The target is a YCII-related domain-containing protein from Actinomyces.

Target sequence: MEIQGAPVFVINLILTENTDEKTAAEHLAAHRAWFSSHVEKGDFVLVGPRRDRERAGIIISRVTSREALDEILSEDVYFPSGAAYEVMEFTAVQGIPAVAGLLER

Starting nanobody, numbered sequentially along its chain: DVQLVESGGGLVQAGGSLRLSCAASGFTFSTVYMYWGRQAPGKGREWVSGIVPSSGKTAYASSVKGRFTISRDNAKNTLYLQMNNLKPEDTALYYCAKINADRANGIYWGQGTQVTVSS

Backbone model:
């Protein structure tokens, strides 16, 4: 099987930590600093909260490998036990012009 | 008024060390998540390291893990970054930053302190 293009990762991040309101706010601030940096760097293409589930978010990422992604995820304040990181990987075969970069190798 | 003033940058040879300081005022420093970021010429800002105020939990970008150490002194309202075994790719303007709880206010960055690592 021949795979065209670099992988695109979808991360379903579900918070599992249960802590006081002050600590939760501090952790959210740390989390936001982390993903904002990776958006600026180009590692994360799209980041946002899930509308259908509280305490959950989606990250769409373009990095070279699953290992590279895992290193990035390990930087998150919730890692390893404060959140579940469900990772799906796909090849983008078509897209609108706004996301054409996801089709590149 | 929130103020973040970085210092301690400079020119250093590869393998060397620097200690950055960030003097903070205008907010309750001890309760706020603080972090260091950096920006190399022609590149976007990169989160480098952060420290959670309540627990003291620290985290590092993979590129600096094991070489950089973040710390804070709440009595002095000061954030620190100890940088060891510096490499030319660490050359950047280094900022300290705080996250506002209200998204409308965004992120406060200091003016930055330049770190230049010669090969």
């Amino acid at each position: 099987m021949e795979i065209q293009g670099a992988p695109v990762f979808v991360i379903n991040l579900i918070l599992t930590e249960n802590t006081d309101e002050k600590t939760a706010a501090e952790h959210l601030a740390a989390h936001r600093a982390w993903f904002s940096s990776h958006v600026e760097k180009g590692d994360f293409v799209l980041v946002g909260p899930r509308r259908d589930r509280e305490r959950a978010g989606i990250i769409i990422s373009r990095v070279t490998s699953r290992e590279a992604l895992d290193e990035i995820l390990s930087e998150d304040v919730y890692f390893p036990s404060g959140a579940a990181y469900e990772v799906m990987e796909f090849t983008a075969v078509q897209g609108i012009p706004a996301v054409a970069g996801l089709l590149e190798r | 008024d929130v103020q973040l003033v970085e210092s301690g940058g400079g020119l250093v040879q590869a393998g060397g060390s620097l200690r950055l300081s960030c003097a903070a005022s205008g907010f309750t420093f001890s309760t706020v998540y603080m972090y260091w970021g950096r920006q190399a010429p022609g590149k976007g800002r990169e989160w480098v390291s952060g420290i959670v105020p309540s627990s003291g939990k620290t985290a590092y970008a993979s590129s600096v893990k094991g070489r950089f150490t973040i710390s804070r002194d709440n009595a002095k309202n000061t954030l620190y970054l100890q940088m060891n075994n510096l490499k030319p790719e660490d050359t950047a303007l280094y900022y300290c930053a705080k996250i506002n709880a209200d998204r409308a206010n965004g992120i406060y960055w200091g003016q930055g302190t330049q770190v230049t690592v010669s090969s």

All structures and binding outcomes here are computed rather than measured.

## Variant 1

Binder V52 in CDR2 rests against target H27, and binder I99 in CDR3 against target A29 and A33. Is V52F/I99V an improvement or a regression?

Prediction: A large regression from the starting design. No reliable binding pose emerges, and the effects of enlarging one side chain and shortening the other cannot be separated.

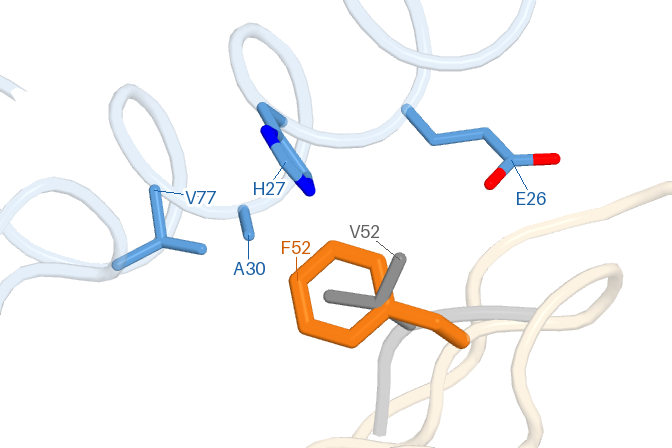
V52F near target E26, H27, A30 and V77, with the old side chain gray, the new one orange and target residues blue. Here and below, any dashes link polar atoms that lie close in one sampled model; the discussion ignores those that don't recur across predictions.

## Variant 2

Binder V52 touches target H27, while A101 in CDR3 has no steady contact. Does V52S/A101S make a weaker binder?

Prediction: Yes, much weaker binding is expected. The pose is uncertain, but small, polar serine may give up useful packing at position 52.

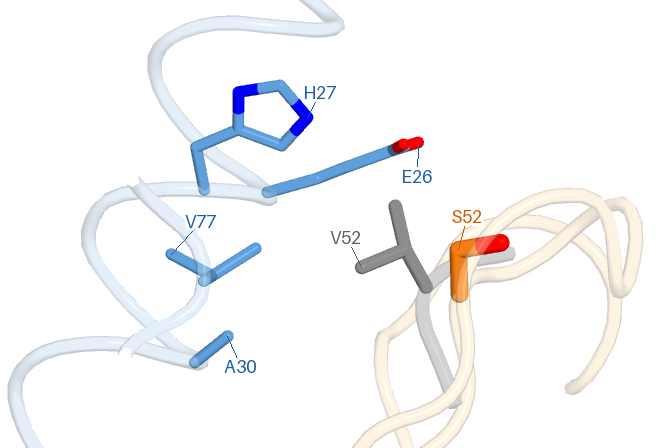
V52S overlaid on the earlier pose, near target E26, H27, A30 and V77.

## Variant 3

Binder V52 meets target H27, and R103 in CDR3 grazes target R32. Could V52D/R103H weaken the interaction?

Prediction: Yes, it likely weakens it greatly. No dependable pose results. Aspartate may be a poor fit because it puts a negative charge near target E26.

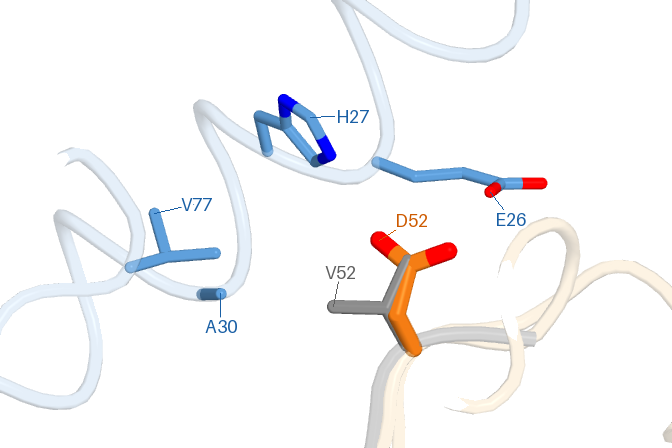
V52D overlaid on the earlier pose, near target E26, H27, A30 and V77.

## Variant 4

K57 in CDR2 hydrogen-bonds to the backbone of V77 in a target loop, and binder I99 contacts target A29 and A33. Is K57H/I99V a gain or a loss?

Prediction: A loss in modelled binding. The new contacts are unresolved, though the shorter side chains may reach their partners less well.

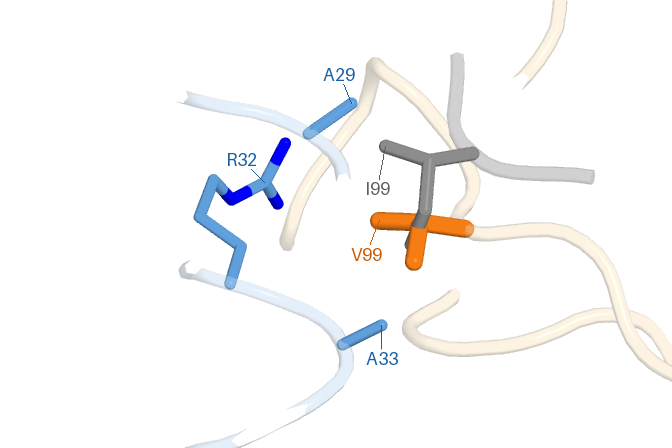
I99V beside target A29, R32 and A33.

## Variant 5

Y33 in CDR1 covers target A29, A30 and A33, and P53 in CDR2 leans on target E26. Does Y33L/P53A make binding weaker?

Prediction: Yes, it is expected to be far weaker, with no clear pose. Alanines leave a helix surface open to a broad ring, which leucine may replace poorly, but losing the rigid proline could also matter.

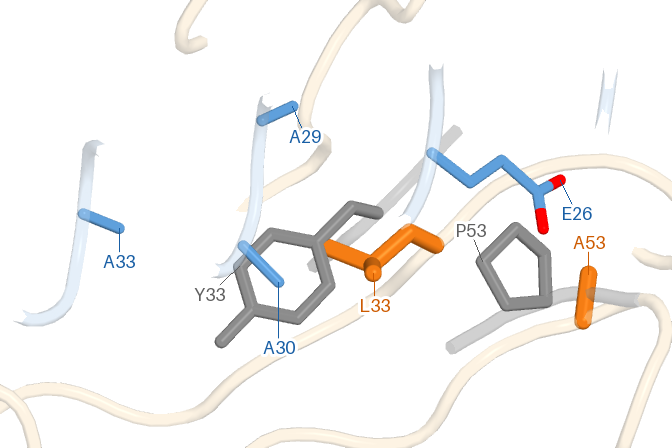
Y33L/P53A beside target E26, A29, A30 and A33.

## Variant 6

Binder Y33 lies on that alanine patch, and binder K57 bonds to the backbone of target V77. Could Y33F/K57V loosen the interaction?

Prediction: Yes, it likely does, and the binder's placement is uncertain. Phenylalanine lacks tyrosine's hydroxyl and valine's side chain cannot donate a hydrogen bond, so either change might contribute.

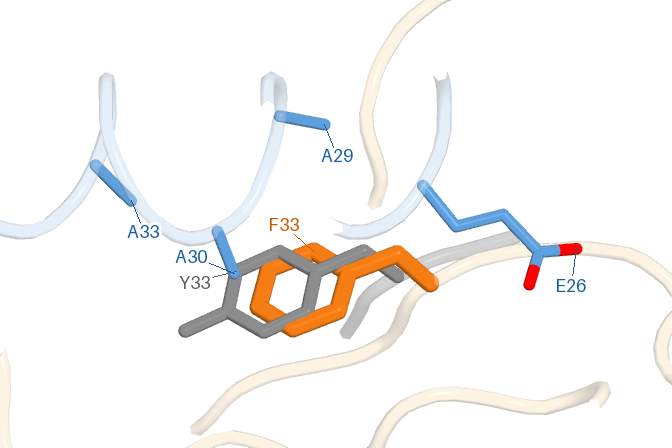
Y33F beside target E26, A29, A30 and A33.

## Variant 7

Binder K57 bonds to target V77, while G106 in CDR3 has no lasting contact. Is K57R/G106D an improvement or a regression?

Prediction: Neither; computed binding is on par. R57 keeps the backbone bond and also packs against V77, suggesting that another long hydrogen-bond donor can serve here. D106 finds no steady partner, and binder S62 loses a hydrogen bond to target E75. The starting nanobody remains the best design so far.

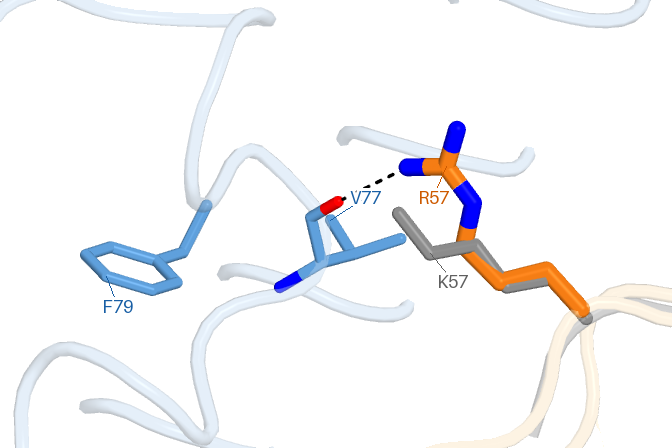
K57R beside target V77 and F79.

## Variant 8

Binder Y33 covers the target's alanine patch, and S54 in CDR2 hydrogen-bonds to target E26 through both backbone and side chain. Does Y33W/S54K make a weaker binder?

Prediction: Yes, a far weaker one in the model, with no trustworthy pose. Lysine could attract glutamate, but may not reproduce serine's short-range bonding. Tryptophan's bulk is another possible cause.

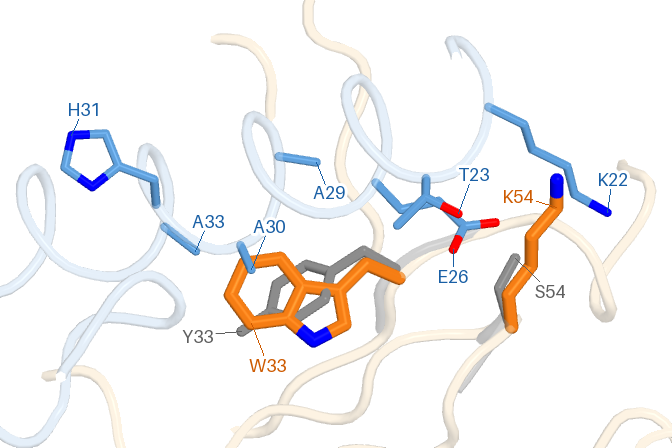
Y33W/S54K overlaid on the earlier pose, near target K22, E26, A29, A30 and A33.

## Variant 9

Binder K57 bonds to target V77, and binder I99 sits against target A29 and A33. Could K57F/I99L weaken the interaction?

Prediction: Yes, a sharp weakening is expected, and the contacts are unresolved. Phenylalanine removes a hydrogen-bond donor, while leucine's different branching may alter the fit against the helix.

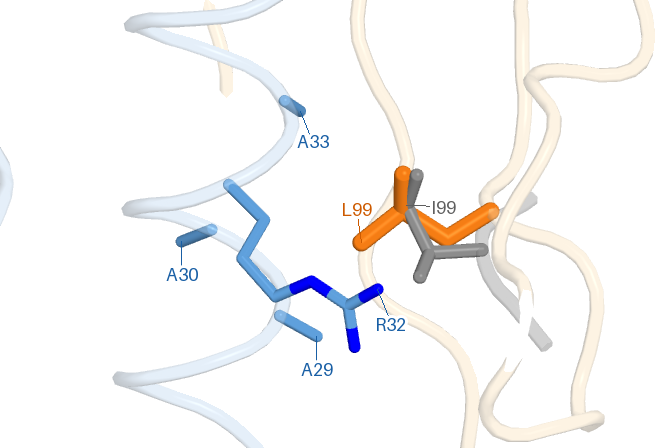
I99L beside target A29, A30, R32 and A33.

## Variant 10

Binder Y33 and P53 touch the target's alanine patch and E26, respectively. Does Y33I/P53S help or hurt binding?

Prediction: It hurts modelled binding badly, leaving no convincing pose. As in variant 5, losing the flat ring, the proline's constraint on the loop, or both may be responsible.

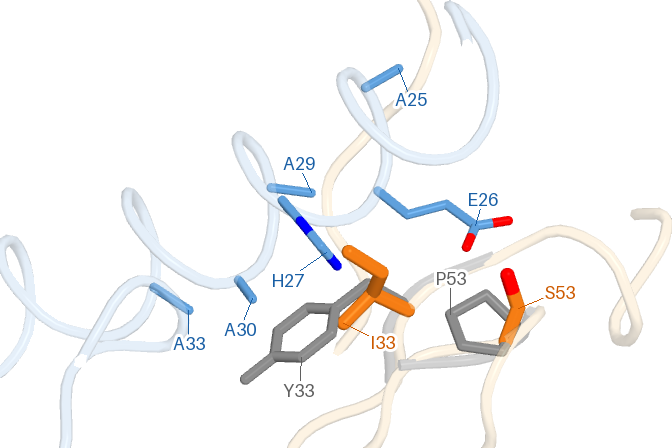
Y33I/P53S overlaid on the earlier pose, near target E26, A29, A30 and A33.

## Variant 11

Binder Y33 again starts on the target's alanines, and binder P53 on target E26. Does Y33E/P53V make binding weaker?

Prediction: Yes, it is computed to be far weaker. The pose is unsettled, but burying charged glutamate against methyl groups is probably costly, and the proline change may add to that.

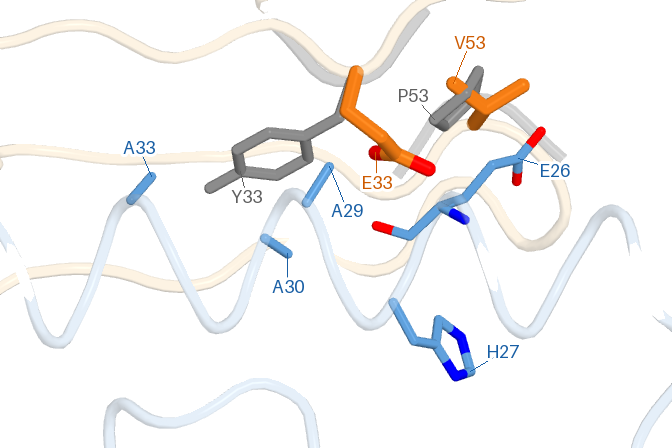
Y33E/P53V overlaid on the earlier pose, near target E26, A29, A30 and A33.

## Variant 12

Neither F29 in CDR1 nor A104 in CDR3 touches the target consistently. Could F29S/A104P weaken the interaction?

Prediction: Unlikely; it is expected to strengthen it greatly. S29 makes no steady contact and P104 only brushes target R32, while framework S62 gains packing against target E71 and E75. These contacts hardly explain so large a gain; proline may steady CDR3, or serine may reshape CDR1. Both changes carry forward into the new best design so far.

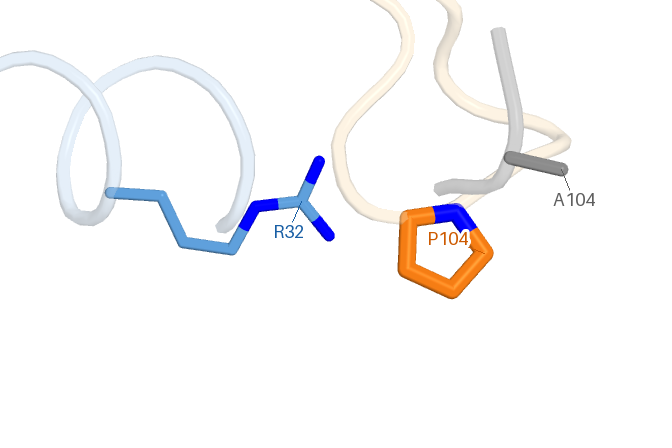
A104P beside target R32, with the old binder overlaid on the new pose.

## Variant 13

Binder V52 now touches target E26 and H27, and binder K57 still bonds to target V77. Is V52F/K57R an improvement or a regression over the best design so far?

Prediction: A large regression in modelled binding, with no reliable pose to explain it. K57R is tolerated in variant 7, so phenylalanine in these surroundings, or the pairing itself, may be the difficulty.

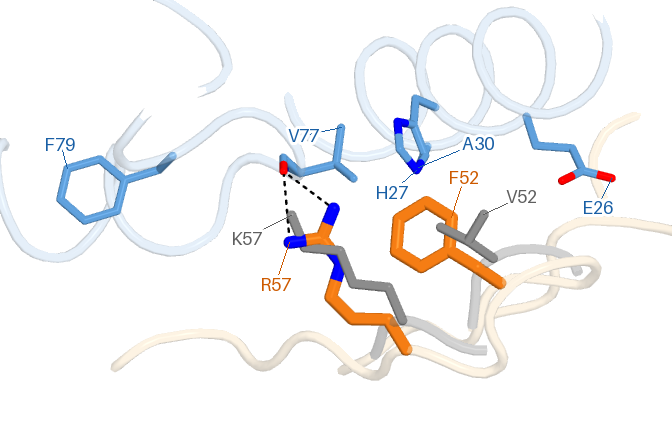
V52F/K57R beside target E26, H27, A30, V77 and F79.

## Variant 14

Binder Y33 now rests on target A29 and A30, and binder P104 lightly touches target R32. Does Y33F/P104V make a weaker binder?

Prediction: Yes, much weaker binding is expected. F33 covers target A29, A30 and A33, but V104 has no steady contact. Framework E46 loses its salt bridge to target K41, and binder S62 loses its contacts with target E71. Since the ring still packs, losing proline is a plausible cause, although the missing hydroxyl cannot be excluded.

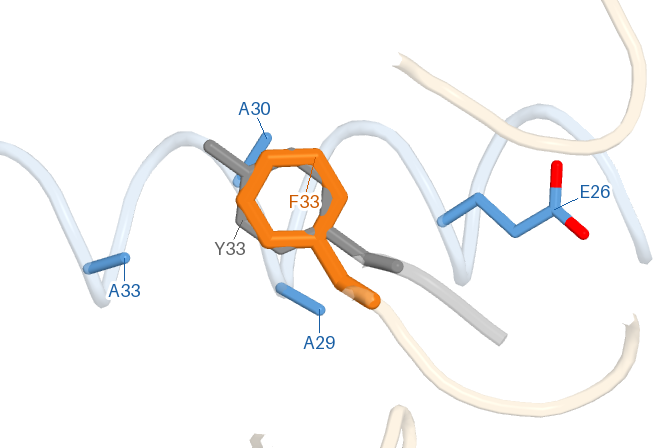
Y33F beside target E26, A29, A30 and A33.

## Variant 15

Binder V52 contacts target E26 and H27, and binder K57 bonds to target V77. Could V52D/K57G weaken the interaction?

Prediction: Yes, it likely weakens it severely, and the placement is unclear. As in variant 3, aspartate may repel target E26, and here a nearby positive charge disappears too.

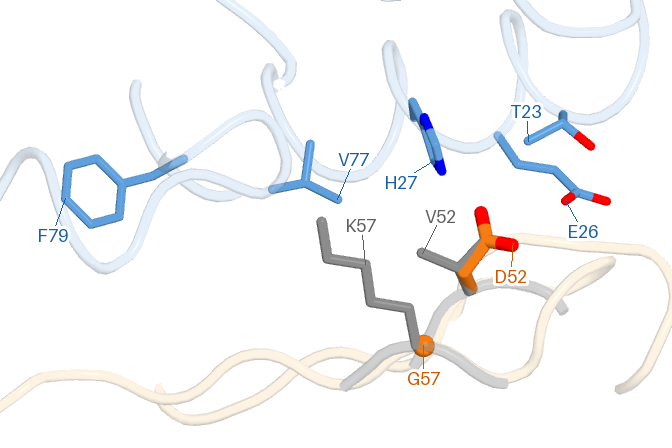
V52D/K57G overlaid on the earlier pose, near target E26, H27, V77 and F79.

## Variant 16

M34 in CDR1 has no steady target contact, while binder V52 touches target E26 and H27. Is M34P/V52F an improvement or a regression?

Prediction: An improvement in computed binding, and both changes are kept. F52 spans target E26, H27, A30 and V77, while P34 has no steady contact. Binder V32, Y33 and E46 gain packing against target E26, A33 and K41, respectively, and binder K57 loses its bond to V77. Because V52F fares badly in variants 1 and 13, P34 may reshape CDR1 to accommodate the ring, though neither change is tested alone.

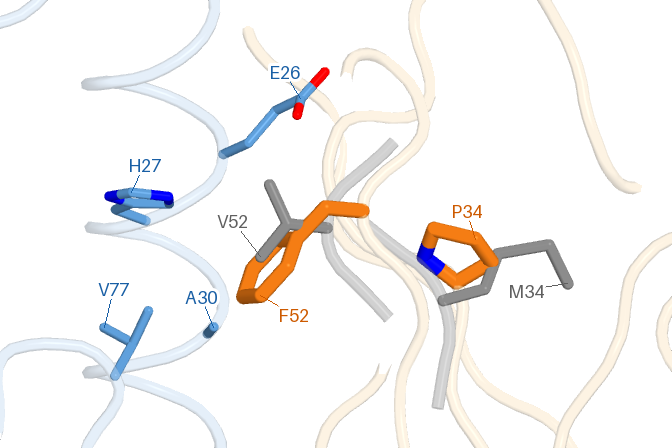
M34P/V52F with target E26, H27, A30 and V77.

## What this target wants

The best design overall carries F29S/M34P/V52F/A104P. It is predicted to bind far better than the start, with moderate confidence in the modelled interface.

Final sequence: DVQLVESGGGLVQAGGSLRLSCAASGFTSSTVYPYWGRQAPGKGREWVSGIFPSSGKTAYASSVKGRFTISRDNAKNTLYLQMNNLKPEDTALYYCAKINADRPNGIYWGQGTQVTVSS

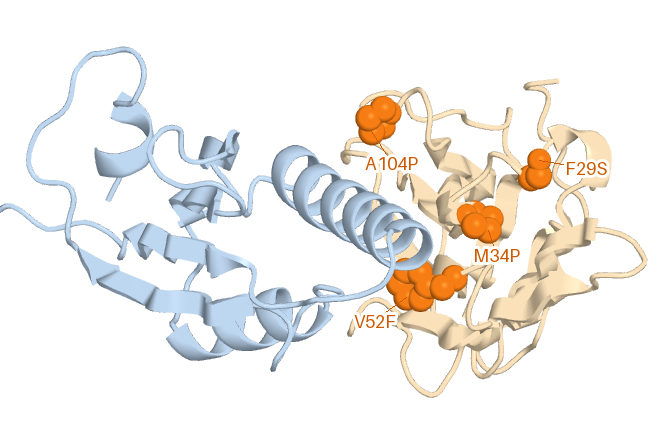
The final complex, with the target pale blue, the binder pale orange and side chains that differ from the start as orange spheres.

The predictions favor aromatic and nonpolar cover for the target's helical A29, A30 and A33, supplied by binder Y33, Y35, W47 and I99. Binder F52, when accompanied by P34, extends that cover to target V77. Around target E26, they favor packing from binder V32 and P53 and hydrogen bonds from the small, polar S54.

The framework also carries the modelled interface. Its R45 and E46 form salt bridges with target E40 and K41, the backbone of its W47 bonds to target S37, and its S62 bonds to target E75. In CDR3, the backbone of P104 bonds to target R32.

The predictions argue against aspartate or serine at binder position 52 and for keeping Y33, P53, S54, I99 and P104, with lysine or arginine at 57. Every change comes paired, so these preferences are inferences. Loop positions with little direct contact also deserve attention: both predicted gains include a new proline at such a site.